# Substitutions in a minibinder against a peroxiredoxin

The target, a thioredoxin-dependent peroxiredoxin from Candidatus Dependentiae: MLSLLVLSAQVQAKNKILGKQAPDFTATTLFPDGSVKDFHLHDHMGKKIVLYFYPMDNTPGCTKQAQNFRDGIAKLDKQGISLVGISCNSIESHKRFQKKYNLPYPLVSDSRLHRSIGKKYPGTVSFGCYKRKTFLINKQGCVFKIFDKVNIENQIEDILKAFEQEPCK

The starting 66-residue minibinder: DYEEEDMKEYADYLNKLSKKELIANLAQAVDSYEIDFPIPKKDYSKLSMEELKAILIKLFKEYALQ

The predicted pose of the binder on its target:
Amino acid sequence: MLSLLVLSAQVQAKNKILGKQAPDFTATTLFPDGSVKDFHLHDHMGKKIVLYFYPMDNTPGCTKQAQNFRDGIAKLDKQGISLVGISCNSIESHKRFQKKYNLPYPLVSDSRLHRSIGKKYPGTVSFGCYKRKTFLINKQGCVFKIFDKVNIENQIEDILKAFEQEPCK
Amino acid sequence: DYEEEDMKEYADYLNKLSKKELIANLAQAVDSYEIDFPIPKKDYSKLSMEELKAILIKLFKEYALQ
């Protein structure tokens, strides 16, 4: 099993954390109930996790992606999948974004200056903040799937299909 | 539709950067989005900090917010 995951990672070749433990982080986060507190990735180990990086709140592509996640969140919840959005926007921007589109999942605020989270998740950092990339983490904390080019329209189905396998332990 | 206020966070970030960091951001933008940029990388240092910031704001609007 591990050797098959290594071969799959080598075929994809683009991302060194594929097949490995998800890098831990702590960051200020806006939660669905409106509270602002630290999100600690380590506290969510043992769960299925979707980390989606996006460029900027309130832009057309990011809004469509967030609305699709909102509309499909029940499907993710039913499969025990936790969803977290990550950008360099301030908590104040996240509050406007969450309220405007009624977003039912946490929004992490990373520093635009330091980009500490993105530096741990290869291929995410761009000149303004983050590219649109999504990382899937299984119950063992393994990054088993990375969407380098996100299909916003099919993203829920792509995520659900990927978790049916959970290939690394 | 995003507003001028949403762009203000990016502009404030650029104002905290050194010229070296602004040049690095421009190089990253051009490479990451394969931009057909008319100024060669060796000439980025000839741009003023204000010119670099204006260019980065324009490129951010045009390329990064897809």

The site was mostly loops, including target P55 to T59 and V125 to K131, with R96, R112 and R115 contributing positive charge. All structures and binding outcomes here were computed, not measured. Each step made substitutions in the template, meaning the best binder so far.

## Step 1: Y13->E/Q28->W

Binder Y13 packed against target R112 and L113 and hydrogen-bonded to R115, while binder Q28 lay against target F127. The variant scored below the template and could not be docked reliably. Losing the ring at 13 or adding bulk at 28 may have been responsible.

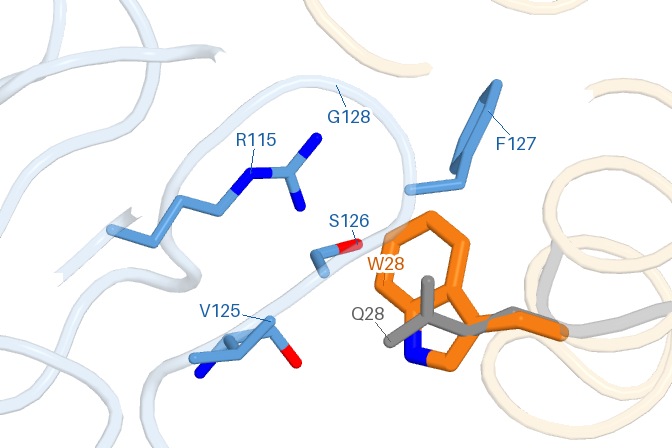
Q28->W overlaid on the earlier pose near target R115 and V125 to G128, with the old side chain gray, the new one orange and target residues blue. These views use one predicted model apiece and draw its polar contacts as dashes; the description keeps to bonds found in a majority of the models.

## Step 2: Y10->E/L65->Q

Binder Y10 rested on target G128, and binder L65 on target M56 and T59. Predicted binding weakened, leaving no trustworthy pose. Both substitutions made a hydrophobic contact polar, which plausibly cost packing.

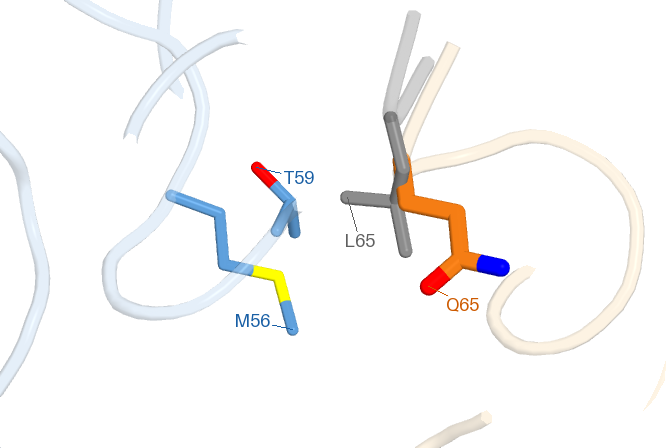
L65->Q beside target M56 and T59.

## Step 3: D1->E/E9->A

Binder D1 only grazed target N58, whereas binder E9 hydrogen-bonded to target S90 and formed a salt bridge with R112. This pair scored below the template, with an uncertain placement. Alanine can make neither of those polar contacts, so it was the likelier cause.

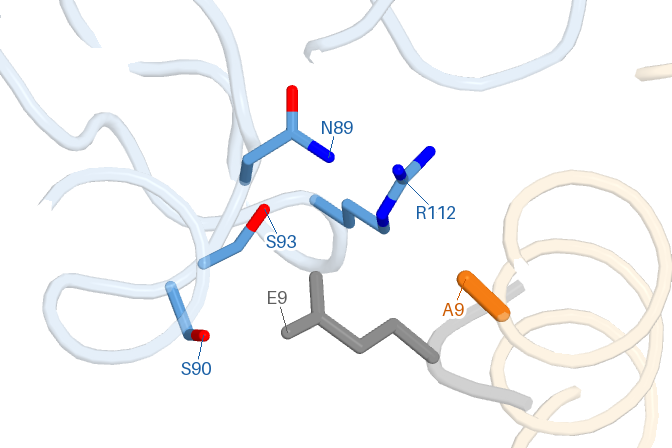
E9->A near target N89, S90, S93 and R112.

## Step 4: D6->Y/Y33->T

Binder D6 touched target M56 and paired with R96. Binder Y33 hydrogen-bonded to target S126 and packed against F127. The modelled interaction got much stronger, and this became the template.

In a shifted pose, Y6 packed on target M56 and D57 and hydrogen-bonded to the D57 backbone, N89 and S93. T33 kept the F127 contact and binder Y10 gained one, while binder E9 lost its bonds to target S90 and R112. Tyrosine probably suited position 6 because its ring covered the loop while its hydroxyl reached polar partners, though this step did not isolate it.

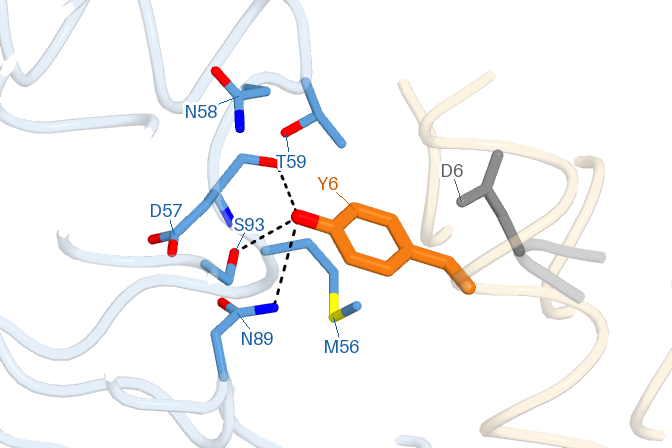
D6->Y near target M56 to T59, N89 and S93, with the old binder overlaid on the new pose.

## Step 5: E5->N/Q28->F

Binder E5 formed a salt bridge with target R96, and binder Q28 now just brushed target V125 and S126. The variant fell far below the template, and no dependable pose emerged. Neutral asparagine cannot keep a salt bridge, though the ring at 28 may also have hurt.

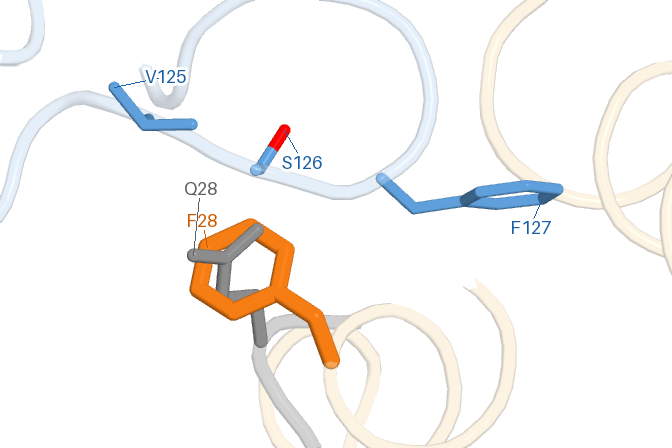
Q28->F beside target V125, S126 and F127.

## Step 6: Y6->W/S32->K

Binder Y6 held its new hydrogen-bond network, while binder S32 bonded to target S126 and touched K131. The result was predicted to bind more weakly. W6 packed on target M56 and T59 without the hydrogen bonds, and K32 made only glancing contact. The lost hydroxyls, or a lysine placed near target K131, could explain it.

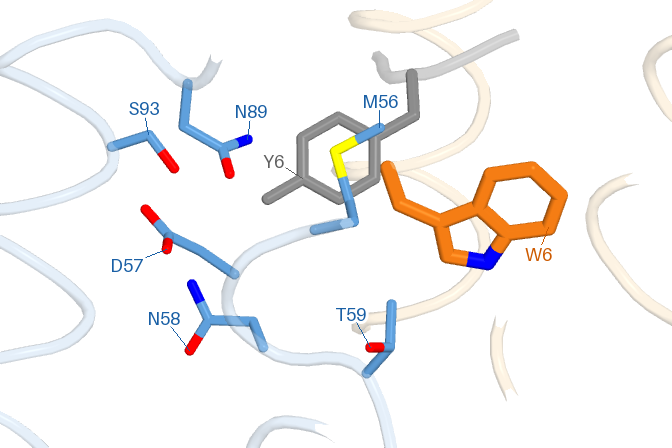
Y6->W near target M56 to T59, N89 and S93.

## Step 7: E9->K/F60->R

Binder E9 was only marginally in contact with target R112, and binder F60 packed against target F127. The modelled interaction got much weaker, and the binder's position became uncertain. Both substitutions added positive charge facing an already basic site, and one also removed an aromatic partner of F127.

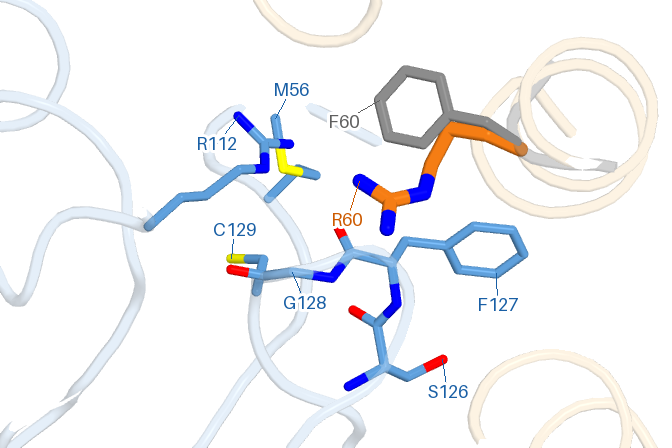
F60->R overlaid on the earlier pose near target M56, R112 and S126 to C129.

## Step 8: E9->Q/Y10->E

Binder E9 again started at the fringe of target R112, with binder Y10 against target F127. This variant scored far below the template and lacked a reliable pose. Replacing a ring with a carboxylate beside F127 seemed the more damaging change.

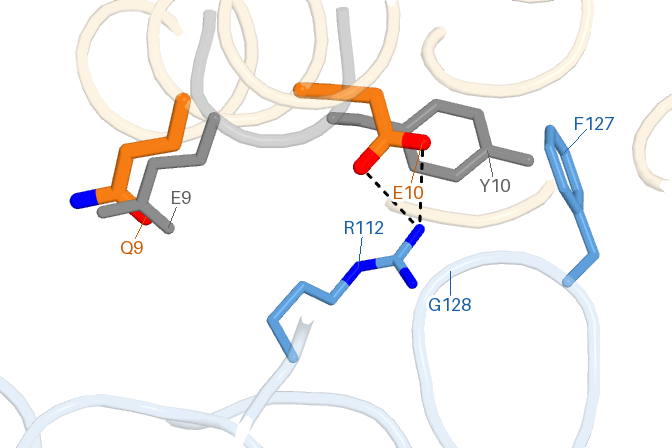
Y10->E and E9->Q near target R112, F127 and G128.

## Step 9: N25->H/L59->Y

Binder N25 skimmed target F127 and G128, and binder L59 packed on F127. Predicted binding got weaker. H25 hydrogen-bonded to target R115 and Y59 still met F127, but binder Y10 slipped off F127 and binder S32 lost its bond to target S126. The larger side chains may have disturbed their neighbours' fit.

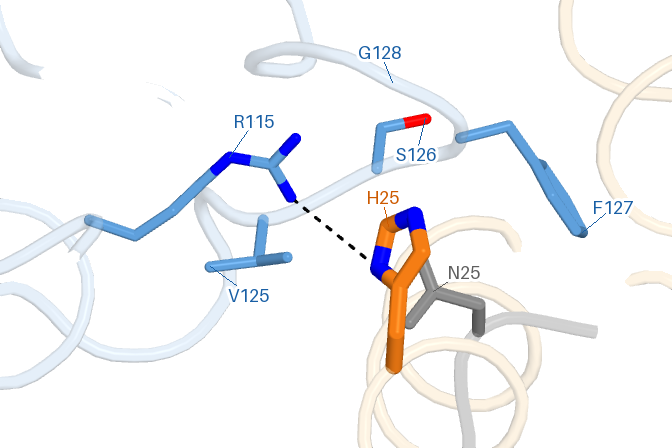
N25->H near target R115 and V125 to G128.

## Step 10: Q28->E/A64->S

Binder Q28 lay at the edge of target V125 and S126, while binder A64 packed on target F127. The template outscored this variant. E28 gained a salt bridge with target R115 and packed on S126 and F127, but S64 made only faint contacts and binder T33 left F127. The new ion pair apparently did not make up for the packing lost.

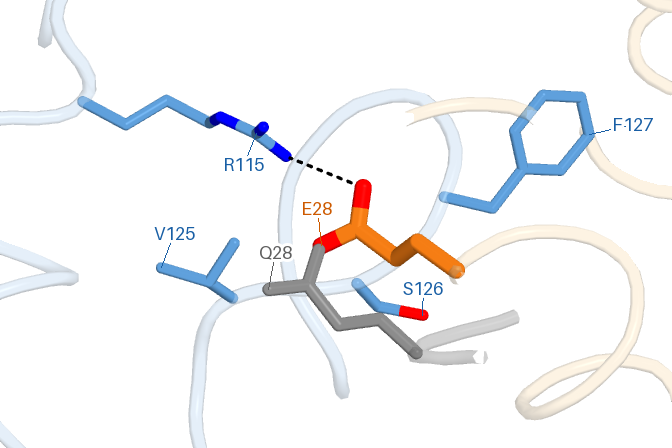
Q28->E near target R115 and V125 to F127.

## Step 11: A29->Y

Binder A29 sat directly against target F127. With tyrosine there, the design was predicted to bind much more weakly. Y29 still touched F127, but contacts from binder Y13 to target G128, binder S32 to target S126 and binder E34 to target K149 disappeared. The position probably had too little room for a ring.

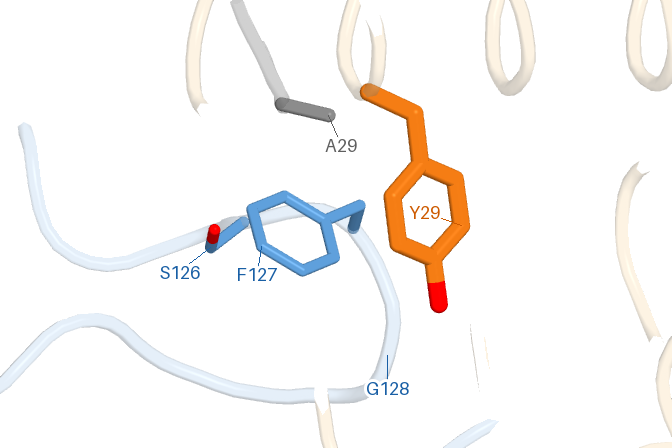
A29->Y beside target S126, F127 and G128.

## Step 12: T33->Y/A64->M

Binder T33 and A64 both packed on target F127. The modelled interaction got stronger, and the pair was carried forward. The restored Y33 spanned target F127 and K131, while M64 reached target P55 as well as F127. Binder L56 also met F127, and binder S32 traded its bond to target S126 for a backbone hydrogen bond with K131. Broader packing was the likely benefit, though neither substitution was tested alone.

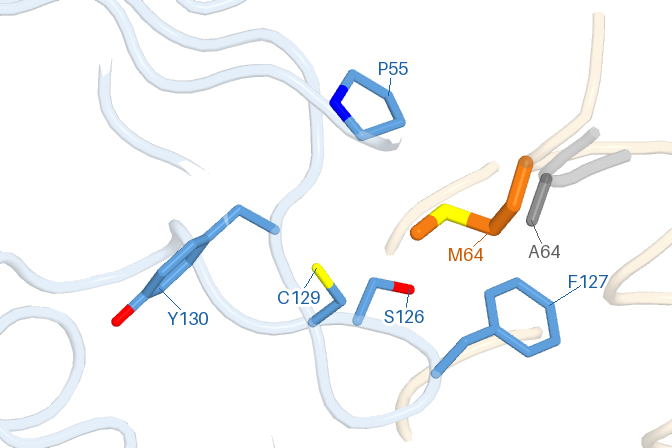
A64->M near target P55, S126, F127, C129 and Y130.

## Step 13: Y6->S

Binder Y6 packed on target M56 and T59 and hydrogen-bonded to the D57 backbone and N89. Serine scored below the template. It scarcely reached M56, suggesting that a hydroxyl was of little use without the ring to position it and supply packing.

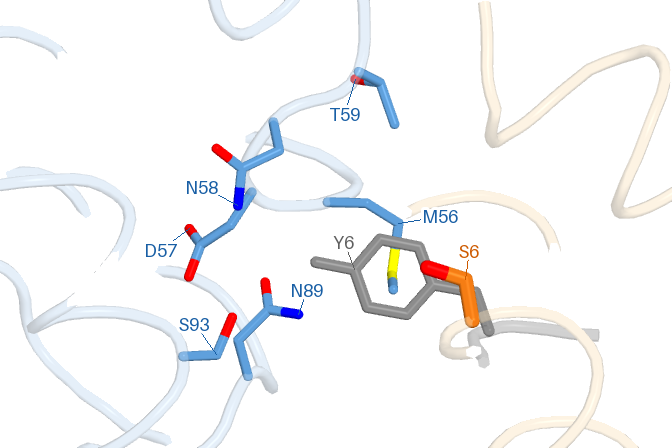
Y6->S near target M56 to T59, N89 and S93.

## Step 14: Y2->T/L59->M

Binder Y2 leaned on target T59, and binder L59 on target F127. Predicted binding was essentially unchanged, so the template stayed. T2 made no lasting contact, while M59 preserved the F127 packing. Position 2 appeared peripheral, and methionine a reasonable stand-in for leucine.

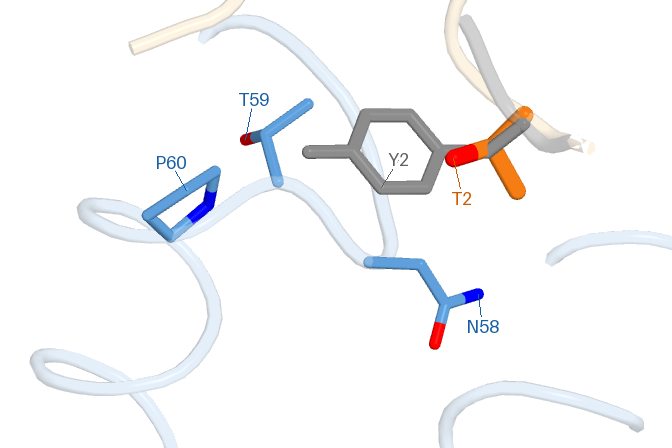
Y2->T beside target N58, T59 and P60.

## Step 15: Y10->E/K16->I

Binder Y10 packed against target F127, and binder K16 was barely within reach of target L113. The modelled interaction weakened. E10 formed a salt bridge with target R112 and I16 packed on L113, but binder Y6 lost its bond to the target D57 backbone. Glutamate at 10 had now lost out with three different partners, pointing to the value of the ring.

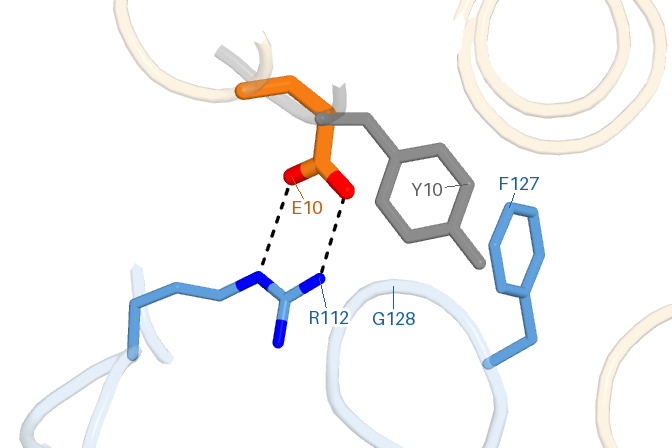
Y10->E near target R112, F127 and G128.

## Step 16: Y44->F

Binder Y44, in helix 3, had no persistent contact with the target. The variant scored about level with the template and was not kept. F44 also stayed clear of the target, which probably made the hydroxyl dispensable.

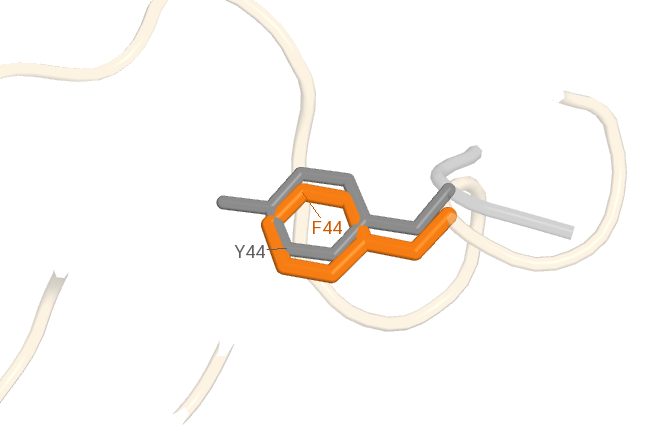
Y44->F, with no target residue close enough to draw.

## Step 17: Y13->W

Binder Y13 packed against target R112 and G128. Tryptophan was predicted to bind more tightly and entered the template. W13 kept both contacts and added target F127, so the larger indole likely helped by bridging the arginine and the phenylalanine loop.

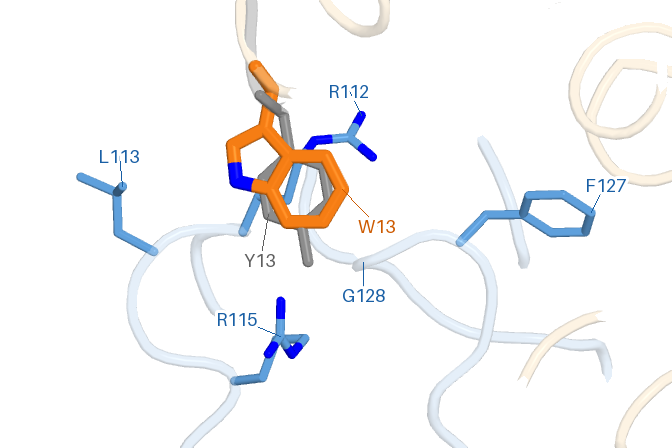
Y13->W near target R112, L113, R115, F127 and G128.

## Step 18: Y6->E

Binder Y6 covered target M56, D57 and T59 and hydrogen-bonded to the D57 backbone. Glutamate scored far below the template, with no credible pose. It removed the ring and presumably put negative charge near target D57, consistent with the poorer showing of the original aspartate.

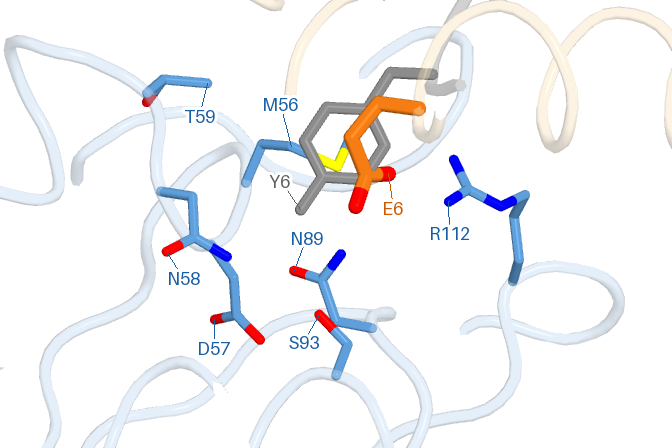
Y6->E near target M56 to T59, N89, S93 and R112.

## Step 19: Y6->H/F60->L

Binder Y6 had those same contacts, and binder F60 packed on target F127. Predicted binding weakened sharply. Yet H6 kept the D57 backbone bond and packing on target M56 and D57, and L60 touched M56 and F127. Binder W13 lost target G128 and binder S32 lost its bond to target K131, but these shifts did not readily explain so large a drop.

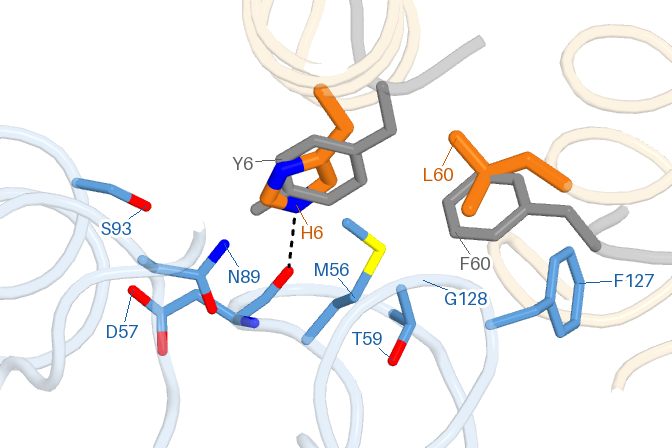
Y6->H and F60->L near target M56, D57, T59, N89, S93, F127 and G128.

## The resulting design

The best design came from step 17: DYEEEYMKEYADWLNKLSKKELIANLAQAVDSYEIDFPIPKKDYSKLSMEELKAILIKLFKEYMLQ

It differed from the start by D6->Y/Y13->W/A64->M, scored far above it and had a confidently predicted interface.

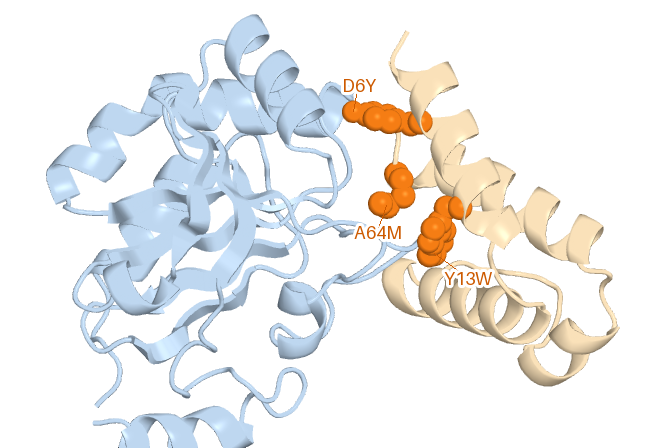
The final complex, with the target pale blue, the binder pale orange and side chains that differ from the start as orange spheres.

## What this target wants

The predictions favored a hydrophobic cradle around target F127, built from binder Y10, W13, A29, Y33, L56, L59, F60, Y63 and M64. Tryptophan beat tyrosine at 13, and small alanine beat it at 29. Tyrosine at 33 and methionine at 64 helped as a pair.

The other anchor was binder Y6, packing on target M56, D57 and T59 and hydrogen-bonding to the D57 backbone. No design with another residue there matched it. Keeping binder E5 opposite target R96 and binder L65 against target M56 also looked sensible, on evidence from paired substitutions only. Binder positions 2 and 44 appeared tolerant.

The predictions disfavored acids at binder 6 and 10, bulk at 29 and, less certainly, rings at 28 or added positive charge at the interface. New salt bridges did not rescue variants that gave up packing on target F127.